# Reading an Interface One Change at a Time: A Minibinder on a Guanylyltransferase

The target is molybdenum cofactor guanylyltransferase from an unclassified Virgibacillus, an enzyme that attaches a GMP unit to the molybdenum cofactor. The sequence used here may be one domain of it.

Target sequence: MKTCGVILAGGQSSRMGTNKALLNIGGKSAIEHVADKLHACCDDVIIISNDREPYIFLNLSIFPDNFPHKGPLAGMETALQNVQADAYLFAACDMPLIEPRLYMYLLTQLGNYDAVVPSYNGQLHPLAGIYRRTILPKLQNQLTTNNLRVRTLLDQVNVLYMKEFPGFESDILENHFFNMNYPVDYEVIKTRQ

The binder is a minibinder, a small helical protein.

Starting design: MKATAKNRIRRAYVILSLPGGAAELLRDLLERMKEQGLDTEEDREAYEEIKRMLEEYEAKAAQ

Predicted complex (target, then binder):
């Protein structure tokens, strides 16, 4: 099975003053941490961003959205359309503590499903899931009809929703799903290095 | 883009750390490495190292 790690680096507002993907954590940017983690479980790693300049230093393929201004579904479409793989492992650039072992475990559970989507502490994480290329026609149709809800996509395909992660300690799971949304989250992440 | 030999070794260690299914995943990794080509000495060394990891894993499972 050929796998592609996909870093979603779109949608950052310059009005917030800081590109969170470039915040320094233990001598590397947040997005470098994400890329390094995905390289441990994927055959290829790509970046989806409408602004390639900040990420050229990573020496990875960078693609702008094929359907501009249509949110995370557009980023998913671009990855599946532009890069040939059997499965696509998604991560946000603001999740520098993702765990490669967890992605590999999700991949073992994929089977004949179209997607594996984790749920942790009652919260669904569709943009930290694994998707087969088989979803592409429905994803493209949804984008052309301007329906931007990820849940609508999930309702159309055969999804395994995973709520249990046997063999993973609670701190590993907490770190994996931790989003760096606010300055306080960045301070928390720095203490976990 | 072809995975580096270093990343393939790291993936093998990640596979071995899983709660189960390591043998099947290591065989898949070895098969994919052959399909992508063993172009450099580093590629060939990584292939043989991962093959040894699988052999060790299977030997322990047989005990």
């Amino acid at each position: 099975m050929k796998t592609c790690g996909v870093i979603l680096a779109g949608g950052q507002s310059s009005r917030m003053g800081t590109n969170k993907a470039l915040l320094n954590i233990g001598g590397k940017s947040a997005i470098e941490h994400v890329a390094d983690k995905l390289h441990a479980c994927c055959d290829d790693v790509i970046i989806i961003s409408n602004d390639r300049e900040p990420y050229i230093f990573l020496n990875l393929s960078i693609f702008p959205d094929n359907f501009p201004h249509k949110g995370p579904l557009a980023g998913m479409e671009t990855a599946l359309q532009n890069v040939q793989a059997d499965a696509y492992l998604f991560a946000a650039c603001d999740m520098p503590l993702i765990e490669p072992r967890l992605y590999m475990y999700l991949l073992t559970q994929l089977g004949n499903y179209d997607a594996v989507v984790p749920s942790y502490n009652g919260q669904l994480h569709p943009l930290a899931g694994i998707y087969r290329r088989t979803i592409l026609p429905k994803l493209q149709n949804q984008l052309t009809t301007n329906n931007l809800r990820v849940r609508t996509l999930l309702d159309q395909v055969n999804v395994l929703y995973m709520k249990e992660f046997p063999g993973f300690e609670s701190d590993i799971l907490e770190n994996h799903f931790f989003n760096m949304n606010y300055p306080v989250d960045y301070e928390v992440i720095k203490t976990r290095q | 883009m072809k995975a580096t030999a270093k990343n393939r070794i790291r993936r093998a260690y990640v596979i071995l750390s899983l709660p189960g299914g390591a043998a099947e995943l290591l065989r898949d990794l070895l098969e994919r490495m052959k399909e992508q080509g063993l172009d450099t000495e580093e590629d060939r060394e990584a292939y043989e190292e991962i093959k040894r990891m699988l052999e060790e894993y299977e030997a322990k499972a047989a005990q």

The site combines two target helices, one with Asp36, His39 and Ala40 and the other with Pro100, Arg101, Met104, Tyr105 and Thr108, with the nearby chain start (Met1, Lys2) and the loop residues Cys41, Cys42 and Asp43. It therefore offers greasy surface, negative charge and exposed backbone.

In the starting design, binder helix 1 supplies Asn7, Arg10, Arg11, Val14, Ile15 and Ser17. Leu18 and Pro19 follow in a loop, and helix 2 adds Leu25, Asp28 and Arg32. Arg11 and Arg32 both form salt bridges with target Asp43.

All structures and binding effects described here are computed by a prediction model, not measured in a laboratory. Whether any of these designs really binds is unknown. Each trial alters the running best, which is the starting design at first.

## Trial 1: Asn7Phe and Arg11Gln

What happens when two polar helix 1 residues change together, Asn7 to Phe and Arg11 to Gln? The pair is predicted to be strongly deleterious, and the running best stays. Asn7 rests on target His39, while Arg11 lies over Ala40, Cys41 and Cys42, bonds to the backbone of Cys42 and pairs with Asp43. The model settles on no clear placement for the variant. Gln has no charge to offer Asp43, which may contribute, but the two changes cannot be separated.

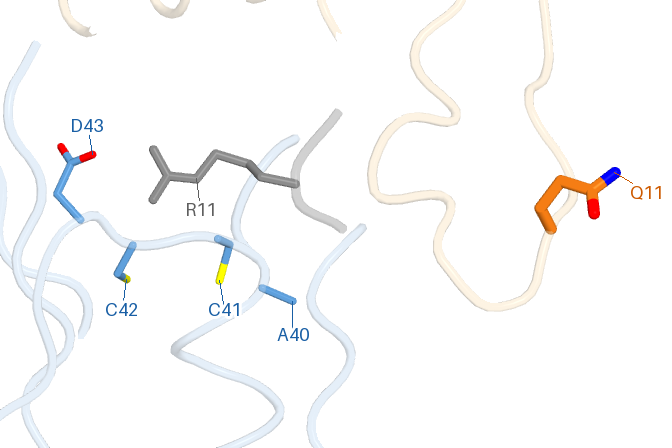
Arg11Gln, with the variant laid onto the earlier pose: old side chain gray, new one orange, and target residues Ala40, Cys41, Cys42 and Asp43 blue. Dashes in these pictures mark polar contacts in a single prediction; only those that persist from model to model count as bonds in the text.

## Trial 2: Gly20Glu

Does a negative charge matter at Gly20, in the loop between the helices? The change is predicted to be neutral, so the running best is kept. Neither Gly20 nor Glu20 has a lasting contact with the target. A side chain that faces no partner probably has little to gain or lose here.

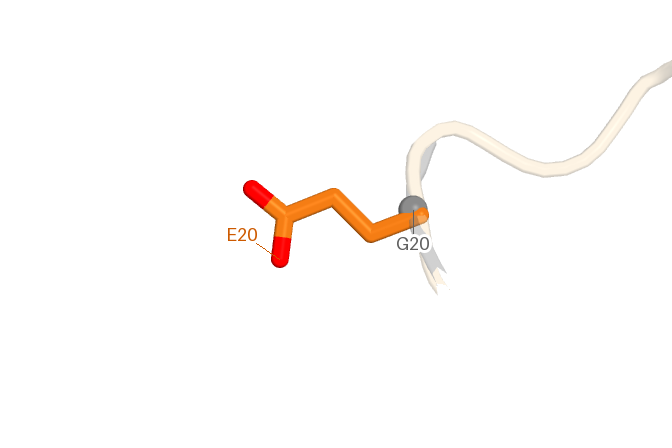
Gly20Glu, with no target residue close enough to be drawn.

## Trial 3: Arg10Tyr

Can an aromatic ring stand in for Arg10 on helix 1? This variant is predicted to bind more weakly, and the running best is unchanged. Arg10 bonds to the backbone of target Asp36 and lies against Ala40. Tyr10's position is not predicted with confidence. Its bulky ring may be harder to fit here than the flexible Arg chain.

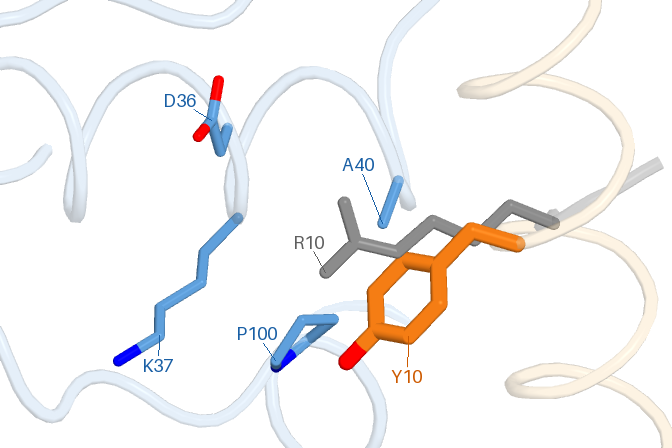
Arg10Tyr beside target residues Asp36, Lys37, Ala40 and Pro100.

## Trial 4: Ala3Phe and Asn7Leu

How does the site respond to two greasy side chains, Phe at position 3 and Leu at position 7? The predicted effect is negative and large, and the running best carries on. Ala3, near the binder's start, only brushes target Asp43, whereas Asn7 sits on His39. The model gives no dependable view of either new side chain. Leu7 lacks Asn's polarity, which may hurt, though Phe3 could share the blame.

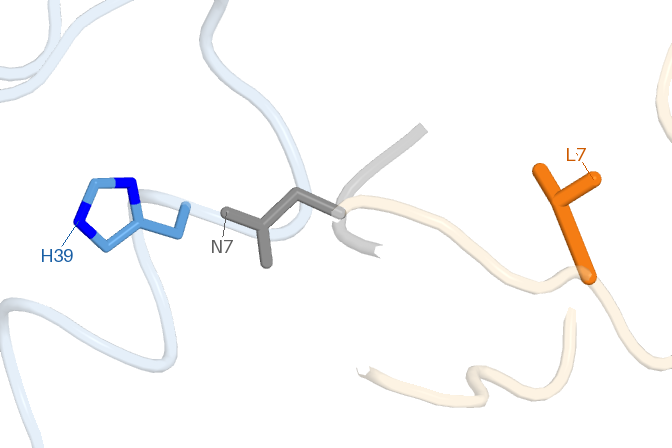
Asn7Leu, with the variant laid onto the earlier pose, beside target residue His39.

## Trial 5: Asn7Thr

Is a small, still polar side chain enough at position 7? Thr7 alone is predicted to be severely damaging, so the running best does not move. The original Asn7 touches target His39, and the replacement's contacts cannot be read reliably. Thr keeps some polarity but loses Asn's amide group, so the amide itself may matter at this position.

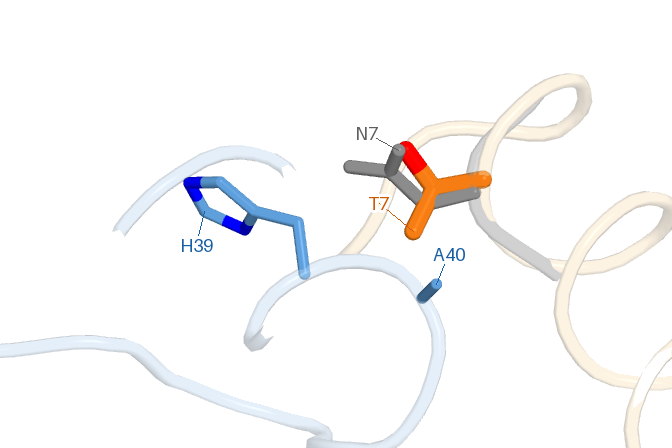
Asn7Thr beside target residues His39 and Ala40.

## Trial 6: Arg11Phe

What if Arg11 becomes a large aromatic residue, with nothing else altered? The variant is predicted to bind far worse, leaving the running best in place. Arg11 covers target Ala40, Cys41 and Cys42 while also reaching the backbone of Cys42 and the charge of Asp43. Phe11 has no trustworthy modelled position. It can offer greasy surface but no positive charge, a likely reason for the loss.

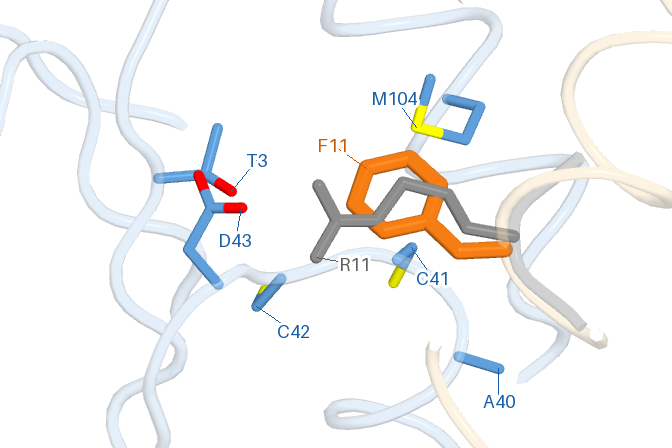
Arg11Phe beside target residues Thr3, Ala40, Cys41, Cys42, Asp43 and Met104.

## Trial 7: Met1Phe and Lys2Arg

Can the binder's loose first residues do more, with Phe at position 1 and Arg at position 2? Together they are predicted to be neutral, and the running best remains. Met1 has only glancing contact with target Asp43, Asp44 and Asn59. Phe1 now rests on His39, Asp44 and Leu60, while position 2 finds no lasting partner before or after. The extra contact does not translate into a predicted gain, and the contacts do not say why.

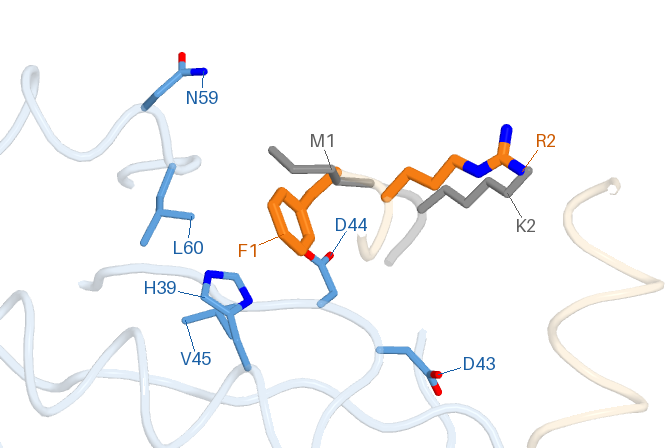
Met1Phe and Lys2Arg beside target residues His39, Asp43, Asp44, Val45, Asn59 and Leu60.

## Trial 8: Arg10His and Leu25Phe

Do two ring-bearing side chains suit positions 10 and 25? This pair is predicted to be deleterious, and the running best holds. Arg10 bonds to the backbone of target Asp36 and lies on Ala40; Leu25, on helix 2, covers Thr108. Neither replacement has a confident placement. Phe is bulkier than Leu and His is shorter than Arg, but nothing shows which change costs more.

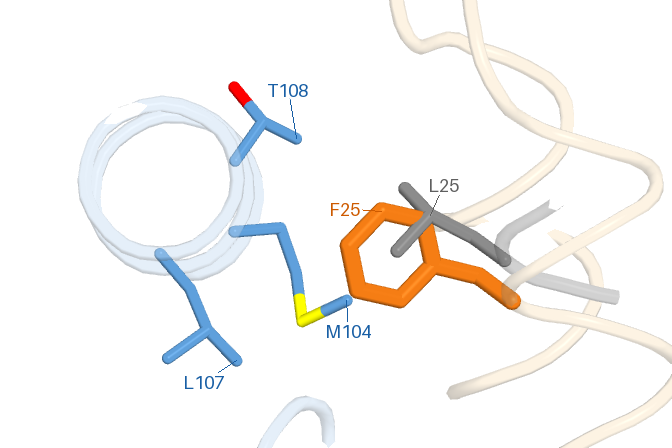
Leu25Phe beside target residues Met104, Leu107 and Thr108.

## Trial 9: Lys2Met

Does the charge on Lys2 count for anything? Met2 is predicted to bind worse, so the running best is retained. Lys2 makes no stable contact with the target, and the pose with Met2 is uncertain. The contacts therefore do not explain the drop.

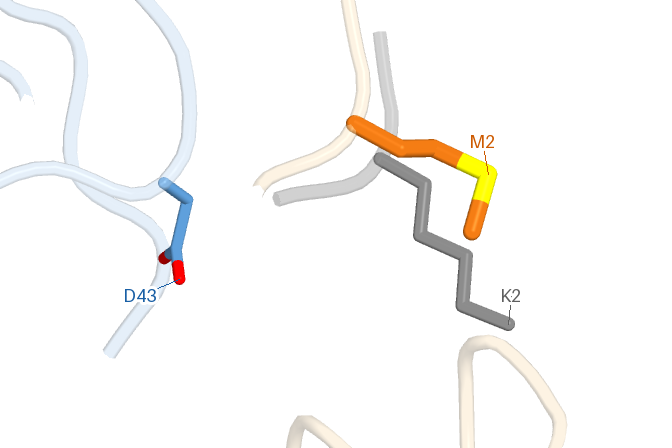
Lys2Met beside target residue Asp43.

## Trial 10: Ser17Gln and Asp28Glu

What do slightly longer side chains do at positions 17 and 28? The combination is predicted to be damaging, and the running best is not replaced. Ser17, near the end of helix 1, touches target Arg101, and Asp28, on helix 2, bonds to the backbone of Met1. The variant's contacts are unclear. Added length may crowd one or both places, but the trial cannot tell which.

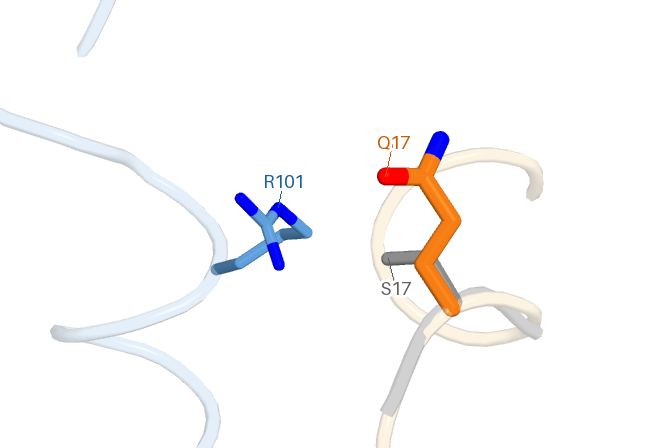
Ser17Gln beside target residue Arg101.

## Trial 11: Arg10Val

Can position 10 manage with a small greasy residue? Val10 is predicted to be tolerated, with no real change, and the running best stays as it is. The bond from Arg10 to the backbone of target Asp36 disappears, but contact with Ala40 survives. Elsewhere, binder Ala3 and Arg8 gain links to Asp43, while Val14 loses Met104 and Pro19 loses Tyr105. These gains and losses may roughly cancel.

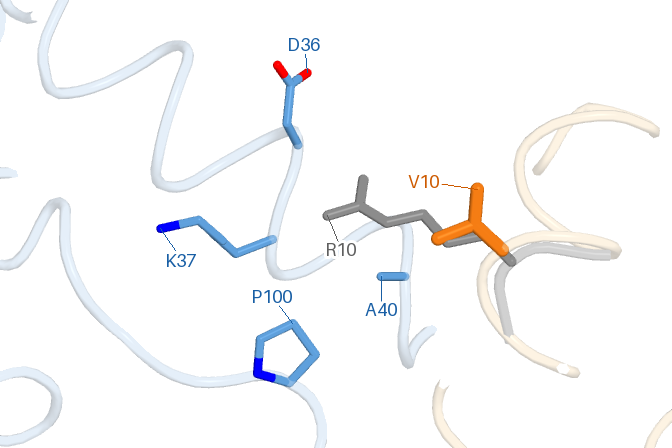
Arg10Val beside target residues Asp36, Lys37, Ala40 and Pro100.

## Trial 12: Asp28Asn

What if Asp28 keeps its size but gives up its charge? The predicted effect is positive, and Asn28 enters the running best. Asp28 bonds to the backbone of target Met1, yet Asn28 shows no lasting contact in this pose. The gain comes despite a lost bond, so the contacts leave it unexplained.

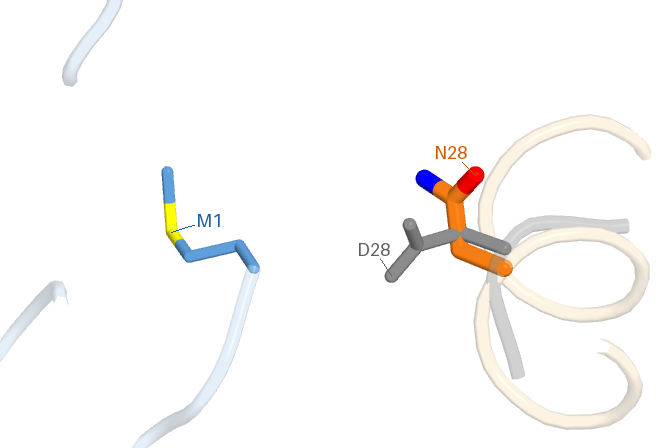
Asp28Asn beside target residue Met1.

## Trial 13: Leu18Val

Does trimming Leu18, in the loop after helix 1, alter the fit? Val18 is predicted to be advantageous and joins the running best. Leu18 covers target Arg101, Met104 and Tyr105; Val18 keeps the last two. Binder Pro19 gains Phe168, while Asn7 loses its contact with His39. The smaller side chain may let the neighbouring loop settle closer to the target.

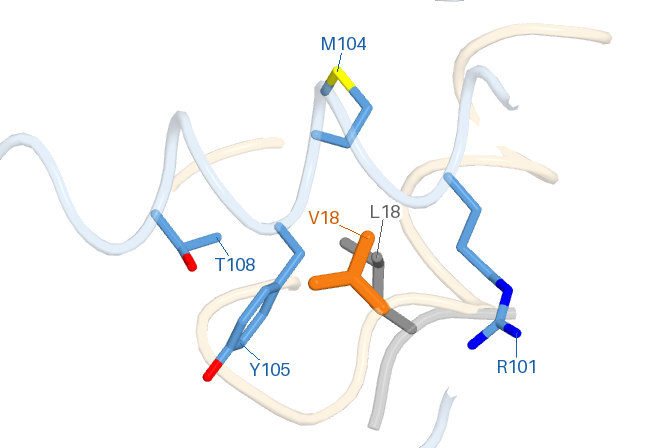
Leu18Val beside target residues Arg101, Met104, Tyr105 and Thr108.

## Trial 14: Met1Trp and Met33Gln

What do a large aromatic at position 1 and a polar residue at position 33 bring? Together they are predicted to bind more tightly, and both are carried forward. Met1 only grazes target Asp43, whereas Trp1 lies on His39 and Leu60. Position 33, on helix 2, has no lasting contact either way. Asn7 now bonds to the backbone of His39, and Arg11 gains contact with Asp43 but leaves Cys41. Trp's broad surface may help, though the credit remains shared.

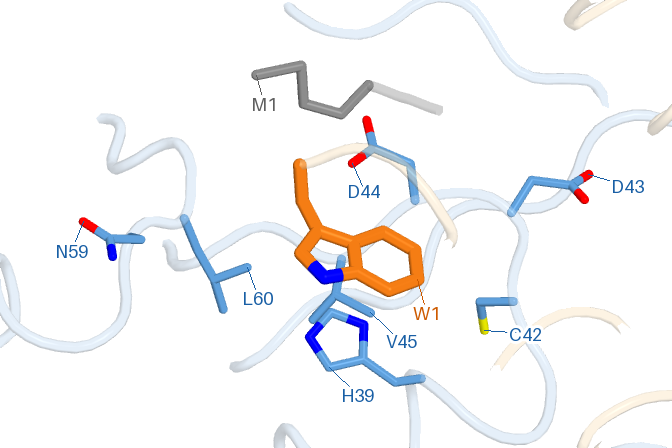
Met1Trp, with the old binder laid onto the new pose, beside target residues His39, Cys42, Asp43, Asp44, Val45, Asn59 and Leu60.

## Trial 15: Ser17Gly

Can position 17 do without a side chain altogether? Gly17 is predicted to be beneficial and becomes part of the running best. Where Ser17 touches target Arg101, Gly17 makes a hydrogen bond to it through its own backbone, and Val18 now touches Arg101 too. Asn28's contacts with Met1 drop out. Less bulk at position 17 probably allows a closer approach to Arg101.

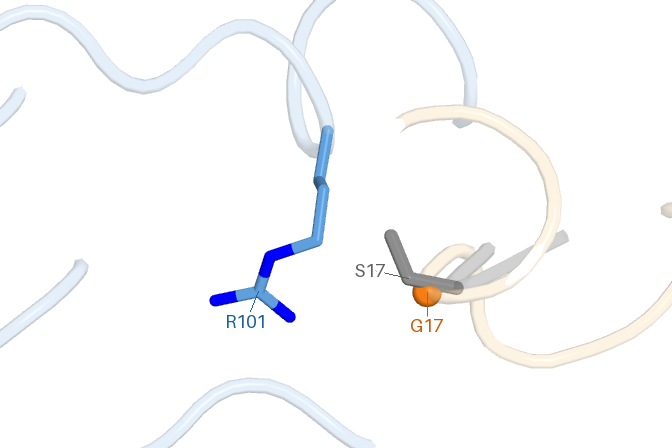
Ser17Gly beside target residue Arg101.

## Trial 16: Tyr13Asn and Ala22Gln

Do changes away from the target matter, with Asn at position 13 on helix 1 and Gln at position 22 on helix 2? The pair is predicted to bind better, and both changes are kept. Neither position has a lasting target contact before or after. Asn28 regains its bond to the backbone of target Met1, but how these distant changes might bring that about is not clear.

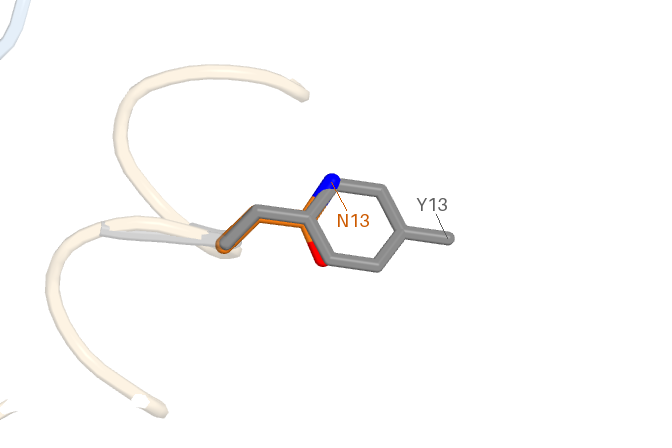
Tyr13Asn, with no target residue close enough to be drawn.

## The overall best and what this target wants

The last running best is the overall best, and its predicted improvement over the starting design is large.

Final design: WKATAKNRIRRANVILGVPGGQAELLRNLLERQKEQGLDTEEDREAYEEIKRMLEEYEAKAAQ

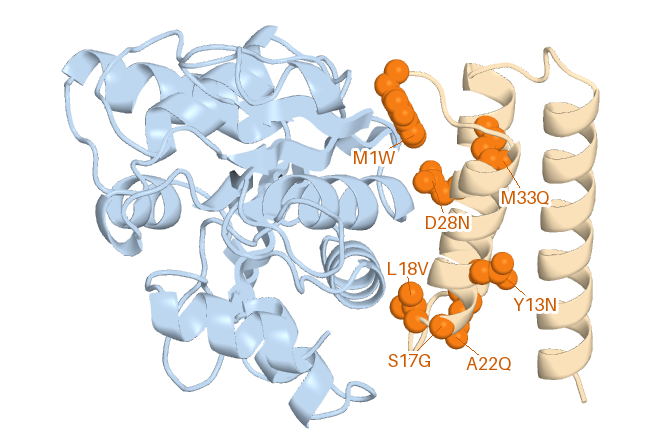
The whole final complex, with the target pale blue, the binder pale orange and the side chains that differ from the start shown as orange spheres.

The predictions favor a positive charge at binder position 11, where Arg meets target Asp43 and the backbone of Cys42; both replacements do far worse, one of them tested alone. They also favor Asn at position 7, which reaches the backbone of His39 in the final pose. Thr alone fails badly there, and Phe and Leu fail in company.

Position 10 is more forgiving. Arg contacts Asp36 and Ala40, Val is tolerated, and Tyr is unfavorable. Near target Arg101, Met104 and Tyr105, compact residues look best: Gly at 17 and Val at 18. Gln at 17 fares poorly, but only alongside another change.

Asn is favored over Asp at position 28, for reasons the contacts do not settle. Trp at position 1 is promising over His39, with its credit shared. Leu25, Val14, Ile15 and Pro19 supply greasy contact, and Arg32 adds a second partner for Asp43; of these, only Leu25 is varied, and never alone.

What the predictions advise against is giving up the charge at 11 or the amide at 7, or adding bulk at 10. They also caution that a residue without visible contacts, such as Lys2, can still matter.